# Editing a nanobody against the acyl carrier protein homolog of Ureaplasma parvum

The target is the acyl carrier protein homolog from Ureaplasma parvum serovar 3.

Target sequence: MSINIKDLIMKIAKENKIALNMDNLNIELKSLGIDSLSAMNLIMKIEDQIGVQLPDEKLLKIKNLRDLINAFEDVLK

Starting nanobody, numbered sequentially along the chain: QLQLVESGGGLVQAGGSLRLSCTASGSTFVMGWFRQGPGKEREFVAVIDSSGGSTYYVDSVKGRFTISRDNAKNTLYLQMNSLKSEDTAVYYCAAQTPYDASTTYWGKGTRVTVSS

All structures and binding outcomes here are computed predictions, not measurements.

## Around the target's Leu37 and Met44

Step 1. The binder's Val47 rests against the target's Met40 and Met44. What does lengthening it with V47L do?

Result: A predicted loss, so the starting sequence remains the working design. The variant cannot be placed reliably on the target. Leucine is still hydrophobic, so shape or size is the likely problem.

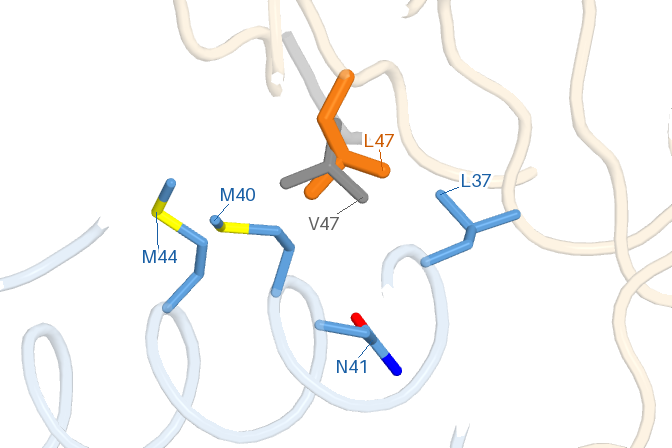
V47L, with the old side chain in gray, the new one in orange and target Leu37, Met40, Asn41 and Met44 in blue. Throughout, dashed lines are the polar contacts of just the one model drawn; the text follows the consensus of the predictions, so the two can differ.

Step 2. The binder's Asp49 forms a salt bridge with target Lys45, while its Thr104 hydrogen-bonds to target Asp35 and touches Leu37. How does D49Y+T104K fare?

Result: The pair is predicted to bind far more weakly, with no dependable arrangement of the complex. Either edit could disrupt a polar contact.

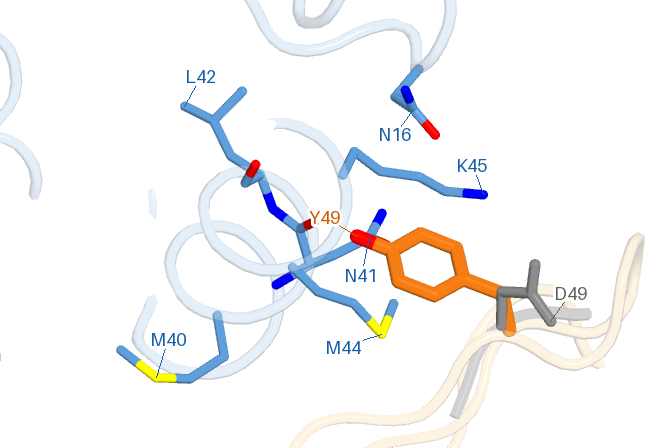
D49Y overlaid on the working design, near target Asn41, Met44 and Lys45.

Step 3. What about D49Y+T55L, which replaces the partner of target Lys45 along with a threonine that only grazes target Met44?

Result: A large predicted loss, again with an uncertain placement. Suspicion falls on the shared D49Y, though neither pair isolates it.

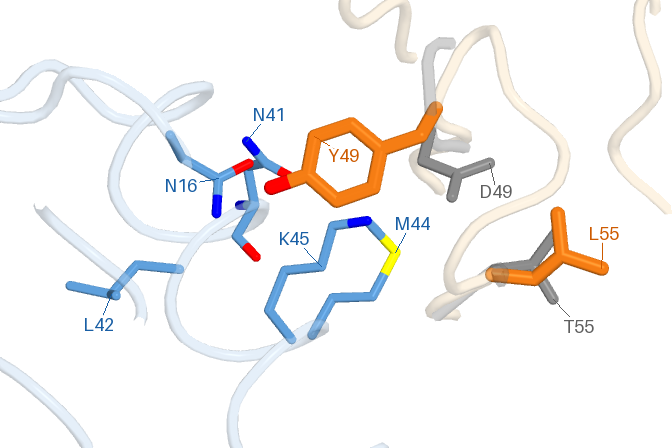
D49Y+T55L overlaid on the working design, near target Met44 and Lys45.

Step 4. Binder Ala95 lies at the fringe of target Leu37, and binder Thr104 contacts both Leu37 and Asp35. What follows from A95I+T104G?

Result: The edits are predicted to destabilize the complex, and the new contacts are unclear. Glycine lacks threonine's hydroxyl and methyl groups, while isoleucine adds bulk; either could matter.

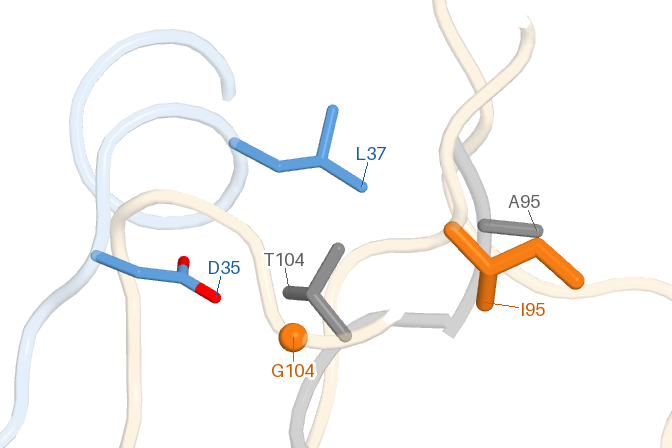
A95I+T104G overlaid on the working design, beside target Asp35 and Leu37.

Step 5. What does D49Y do alone, replacing the aspartate paired with target Lys45?

Result: It brings a large predicted loss and no reliable pose, enough to account for steps 2 and 3. The cause may be the missing charge, the bulky ring or both.

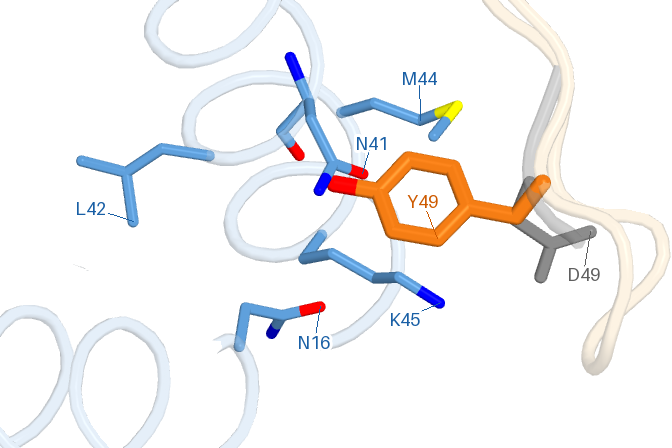
D49Y superimposed on the working design, with target Asn41, Met44 and Lys45.

Step 6. V47Y puts an aromatic ring where valine meets target Met40 and Met44. How does the complex respond?

Result: Binding is predicted to be much weaker, and no clear pose emerges. With leucine unfavorable and tyrosine more so, space here appears limited.

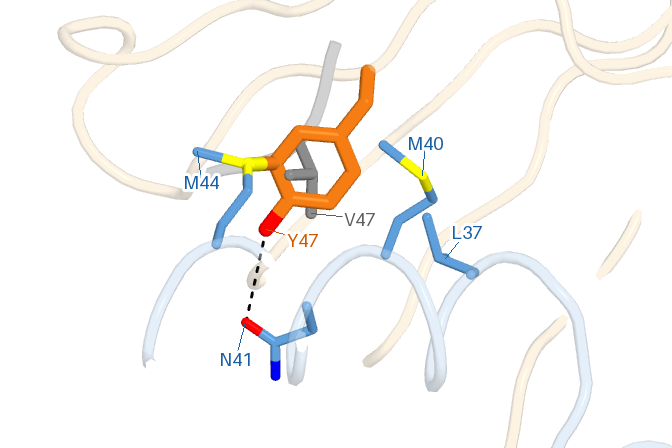
V47Y beside target Met40 and Met44.

Step 7. Binder Tyr56 lies against the target's Ile43, Met44, Glu47 and Leu59, and binder Ala95 just reaches target Leu37. What does Y56W+A95L do?

Result: This is a predicted loss, without trustworthy contacts to explain it. Both side chains grow, so crowding at either site is plausible.

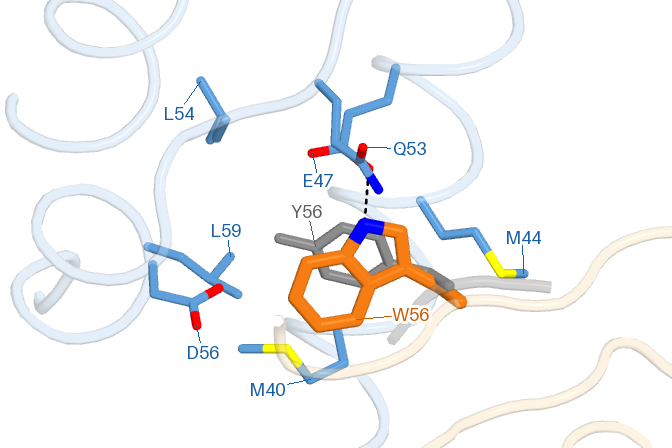
Y56W among target Met44, Glu47, Gln53 and Leu59.

Step 8. Binder Val30 touches target Leu37 and Asn41, while binder Thr104 meets target Asp35 and Leu37. How does V30Y+T104R compare?

Result: It is predicted to destabilize the complex greatly, leaving the binder's position uncertain. Arginine could in principle pair with Asp35, but one or both replacements may be too large.

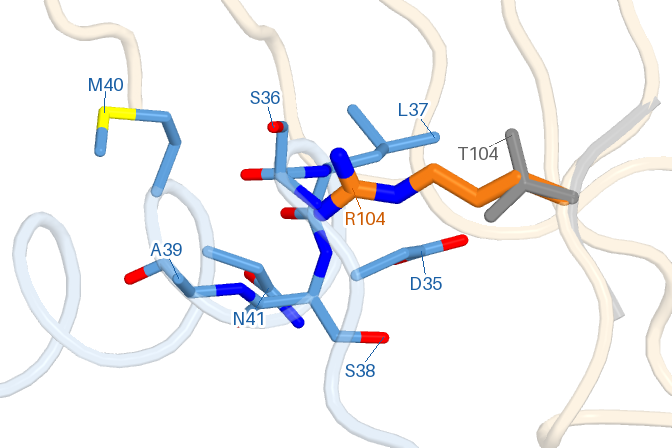
T104R overlaid on the working design, near target Asp35, Leu37 and Ser38.

## The acidic patch and the neighboring helix face

Step 9. Y56H places a smaller ring where tyrosine contacts target Ile43, Met44, Glu47 and Leu59. What is the effect?

Result: A large predicted gain, and Y56H enters the working design. Histidine touches target Met44, Gln53 and Leu59 and hydrogen-bonds to target Glu47 and Asp56. The backbone of binder Thr55 replaces binder Lys62 as a hydrogen-bond partner of Gln53. A compact ring with two nitrogens probably suits this acidic patch better than tyrosine does.

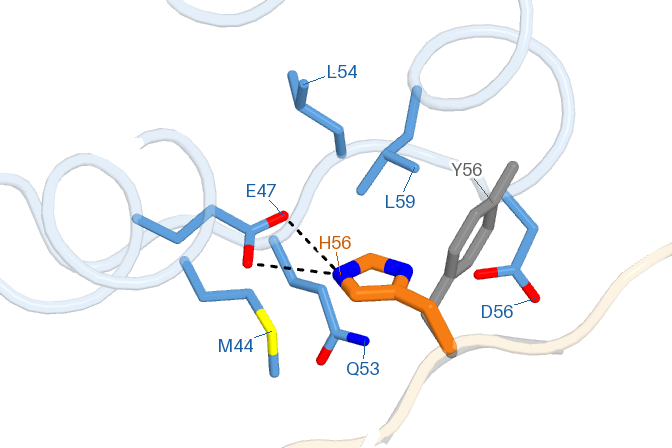
Y56H with both binders superimposed, near target Met44, Glu47, Gln53 and Asp56.

Step 10. Binder Val47 still meets target Met40 and Met44, but binder Asp49 now only brushes Met44. What does V47I+D49L do?

Result: The variant is predicted to bind far more weakly and has no settled placement. Crowding at position 47 would fit earlier steps, although D49L may contribute.

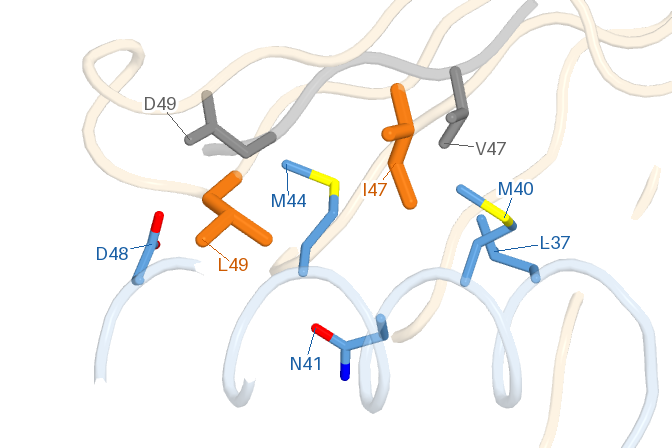
V47I+D49L near target Met40, Met44 and Asp48.

Step 11. Binder Ser54 makes only glancing contact with target Met44, Glu47 and Gln53. What happens when S54D adds a negative charge?

Result: The predicted loss is large. Aspartate touches target Met44 and forms a salt bridge with Lys45, but sits close to target Asp48, and binder His56 loses contact with target Leu59. Repulsion between the acids probably outweighs the new bridge.

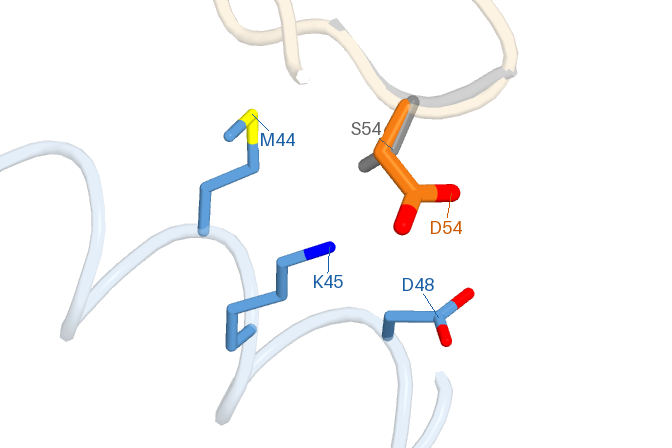
S54D with both binders superimposed, near target Met44, Lys45 and Asp48.

Step 12. Binder Gln96 lies against target Leu37 and hydrogen-bonds to Ser38 and Asn41. How does Q96Y fare?

Result: Tyrosine is predicted to destabilize the complex severely. Its contacts cannot be assigned with confidence, but the rigid ring may not fit where glutamine does.

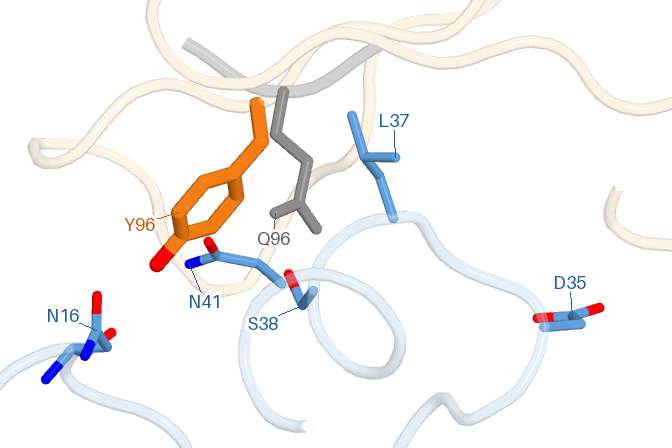
Q96Y beside target Leu37, Ser38 and Asn41.

Step 13. Binder Gly32 scarcely reaches target Leu37. What comes of giving it a side chain with G32F?

Result: A large predicted loss, with no convincing pose. Glycine may leave room that Leu37 or neighboring binder residues need.

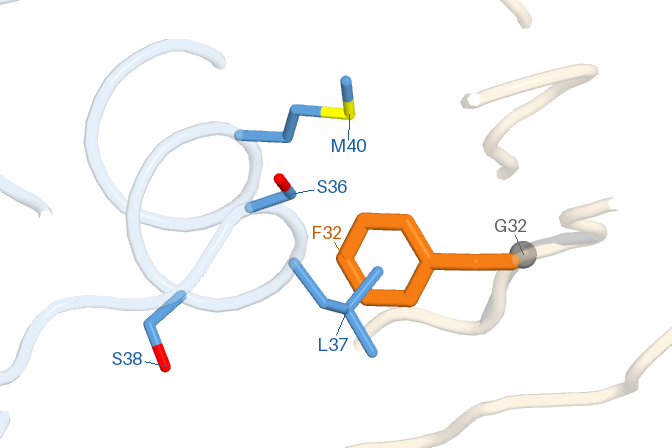
G32F overlaid on the working design, near target Ser36, Leu37 and Met40.

Step 14. Binder His56 bonds to target Glu47 and Asp56. Binder Ala101 touches target Asn16, and its backbone bonds to Ser38. What does H56S+A101H change?

Result: The pair is predicted to bind more weakly. Serine keeps target Met44 and Glu47 but loses Gln53, Asp56 and Leu59, while binder His101 touches target Lys17. Binder Phe44 picks up Leu59, and binder Lys62 again replaces Thr55 at Gln53. Serine's short reach is a plausible cause, though the edits are not separated.

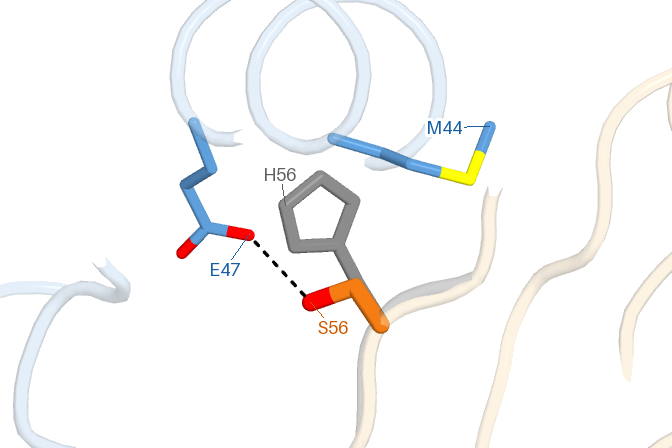
H56S with both binders superimposed, beside target Met44 and Glu47.

Step 15. What happens when S54R adds a positive charge where serine skims target Met44, Glu47 and Gln53?

Result: Arginine is predicted to stabilize the complex, and S54R joins Y56H in the working design. It lies along target Met44, forms salt bridges with Glu47 and Asp48, and hydrogen-bonds to Gln53 and the Val52 backbone. Binder Val30 and Asp49 also settle against Met44, although Asp49 nears the like-charged Asp48. The contrast with S54D suggests that complementary charge matters, probably helped by arginine's length.

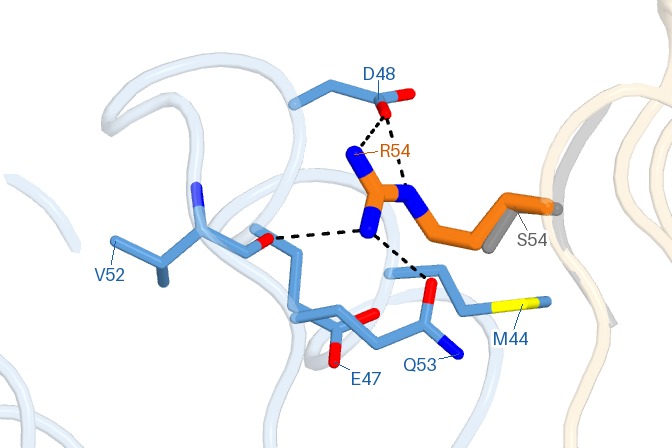
S54R among target Met44, Glu47, Asp48, Val52 and Gln53.

## The rim from the target's Asn16 to Lys45

Step 16. Binder Ser102 touches target Lys17. How does S102D affect binding?

Result: A predicted loss. Aspartate finds no lasting partner, binder Val30 loses target Met44, and binder Gln96 loses target Leu37 and its bond to Asn41. The edit may shift the binder's loop, and a nearby opposite charge does not guarantee a salt bridge.

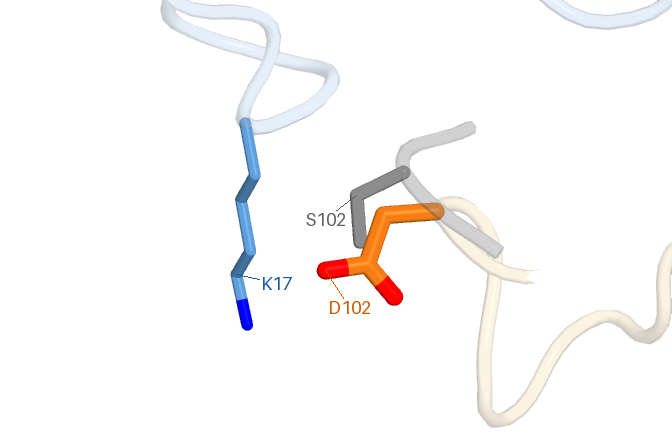
S102D near target Lys17.

Step 17. Binder Ala101 now touches target Ile18 and Asn41, and its backbone bonds to target Asn16 and Ser38. What does adding a hydroxyl with A101S do?

Result: Predicted binding is essentially unchanged, and the working design keeps alanine. Serine bonds to the Asn16 backbone, but binder Val30 and Gln96 lose the same contacts as in step 16. The contacts do not readily explain the different outcome.

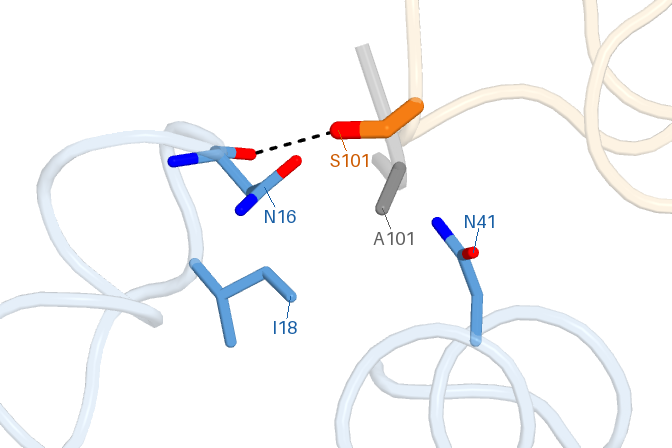
A101S beside target Asn16, Ile18 and Asn41.

Step 18. Binder Phe29 leans on target Lys45, and binder Gln96 contacts target Leu37, Ser38 and Asn41. How does F29E+Q96L fare?

Result: The variant is predicted to bind more tightly, and both edits are kept. Glutamate forms a salt bridge with Lys45, while leucine rests against Leu37 and Asn41 without glutamine's hydrogen bonds. Binder Val58 and Asp100 lose target Leu60 and Lys17 respectively, and binder Ala101 loses its backbone bond to target Asn16. Charge pairing, hydrophobic packing or both may outweigh these losses; neither edit is tested alone.

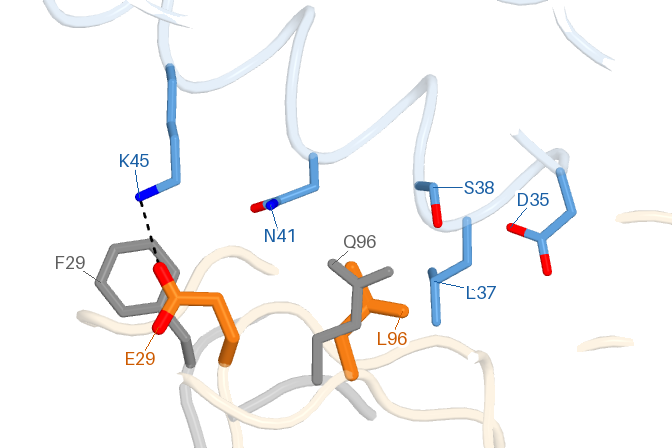
F29E+Q96L near target Leu37, Ser38, Asn41 and Lys45.

## The whole interface

The best design overall carries F29E+S54R+Y56H+Q96L. It shows a large predicted gain over the start, and its interface is modelled with confidence.

Final sequence: QLQLVESGGGLVQAGGSLRLSCTASGSTEVMGWFRQGPGKEREFVAVIDSSGGRTHYVDSVKGRFTISRDNAKNTLYLQMNSLKSEDTAVYYCAALTPYDASTTYWGKGTRVTVSS

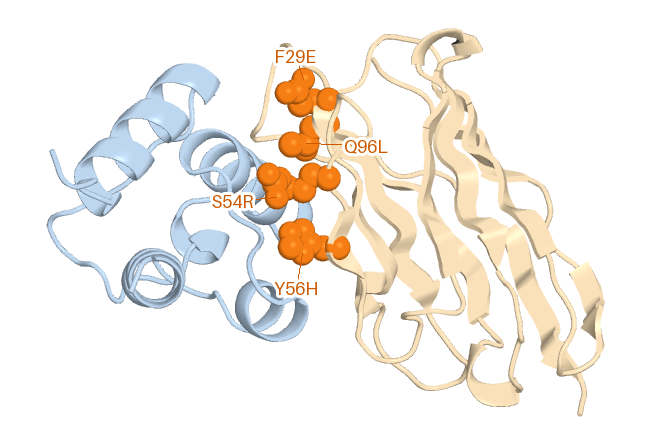
The final complex, with the target in pale blue, the binder in pale orange and the side chains of F29E+S54R+Y56H+Q96L as orange spheres.

The predictions favor a close hydrophobic fit over the target's Leu37, Met40 and Met44, supplied by binder Val30, Phe44, Val47 and Leu96. At the target's acidic patch of Glu47, Asp48 and Asp56, they favor a compact hydrogen-bonding ring at binder position 56 and a long, positive side chain at 54. Histidine and arginine there are each supported by a single edit.

Support for an acid at binder position 29, facing target Lys45, and for leucine at 96 comes only from the pair. Binder Thr104 offers a small hydrogen-bond partner for target Asp35, though it is only ever replaced alongside another edit.

The predictions disfavor aromatic bulk at binder positions 32, 47, 49 and 96, even modest enlargement of Val47, and aspartate at 54 or 102.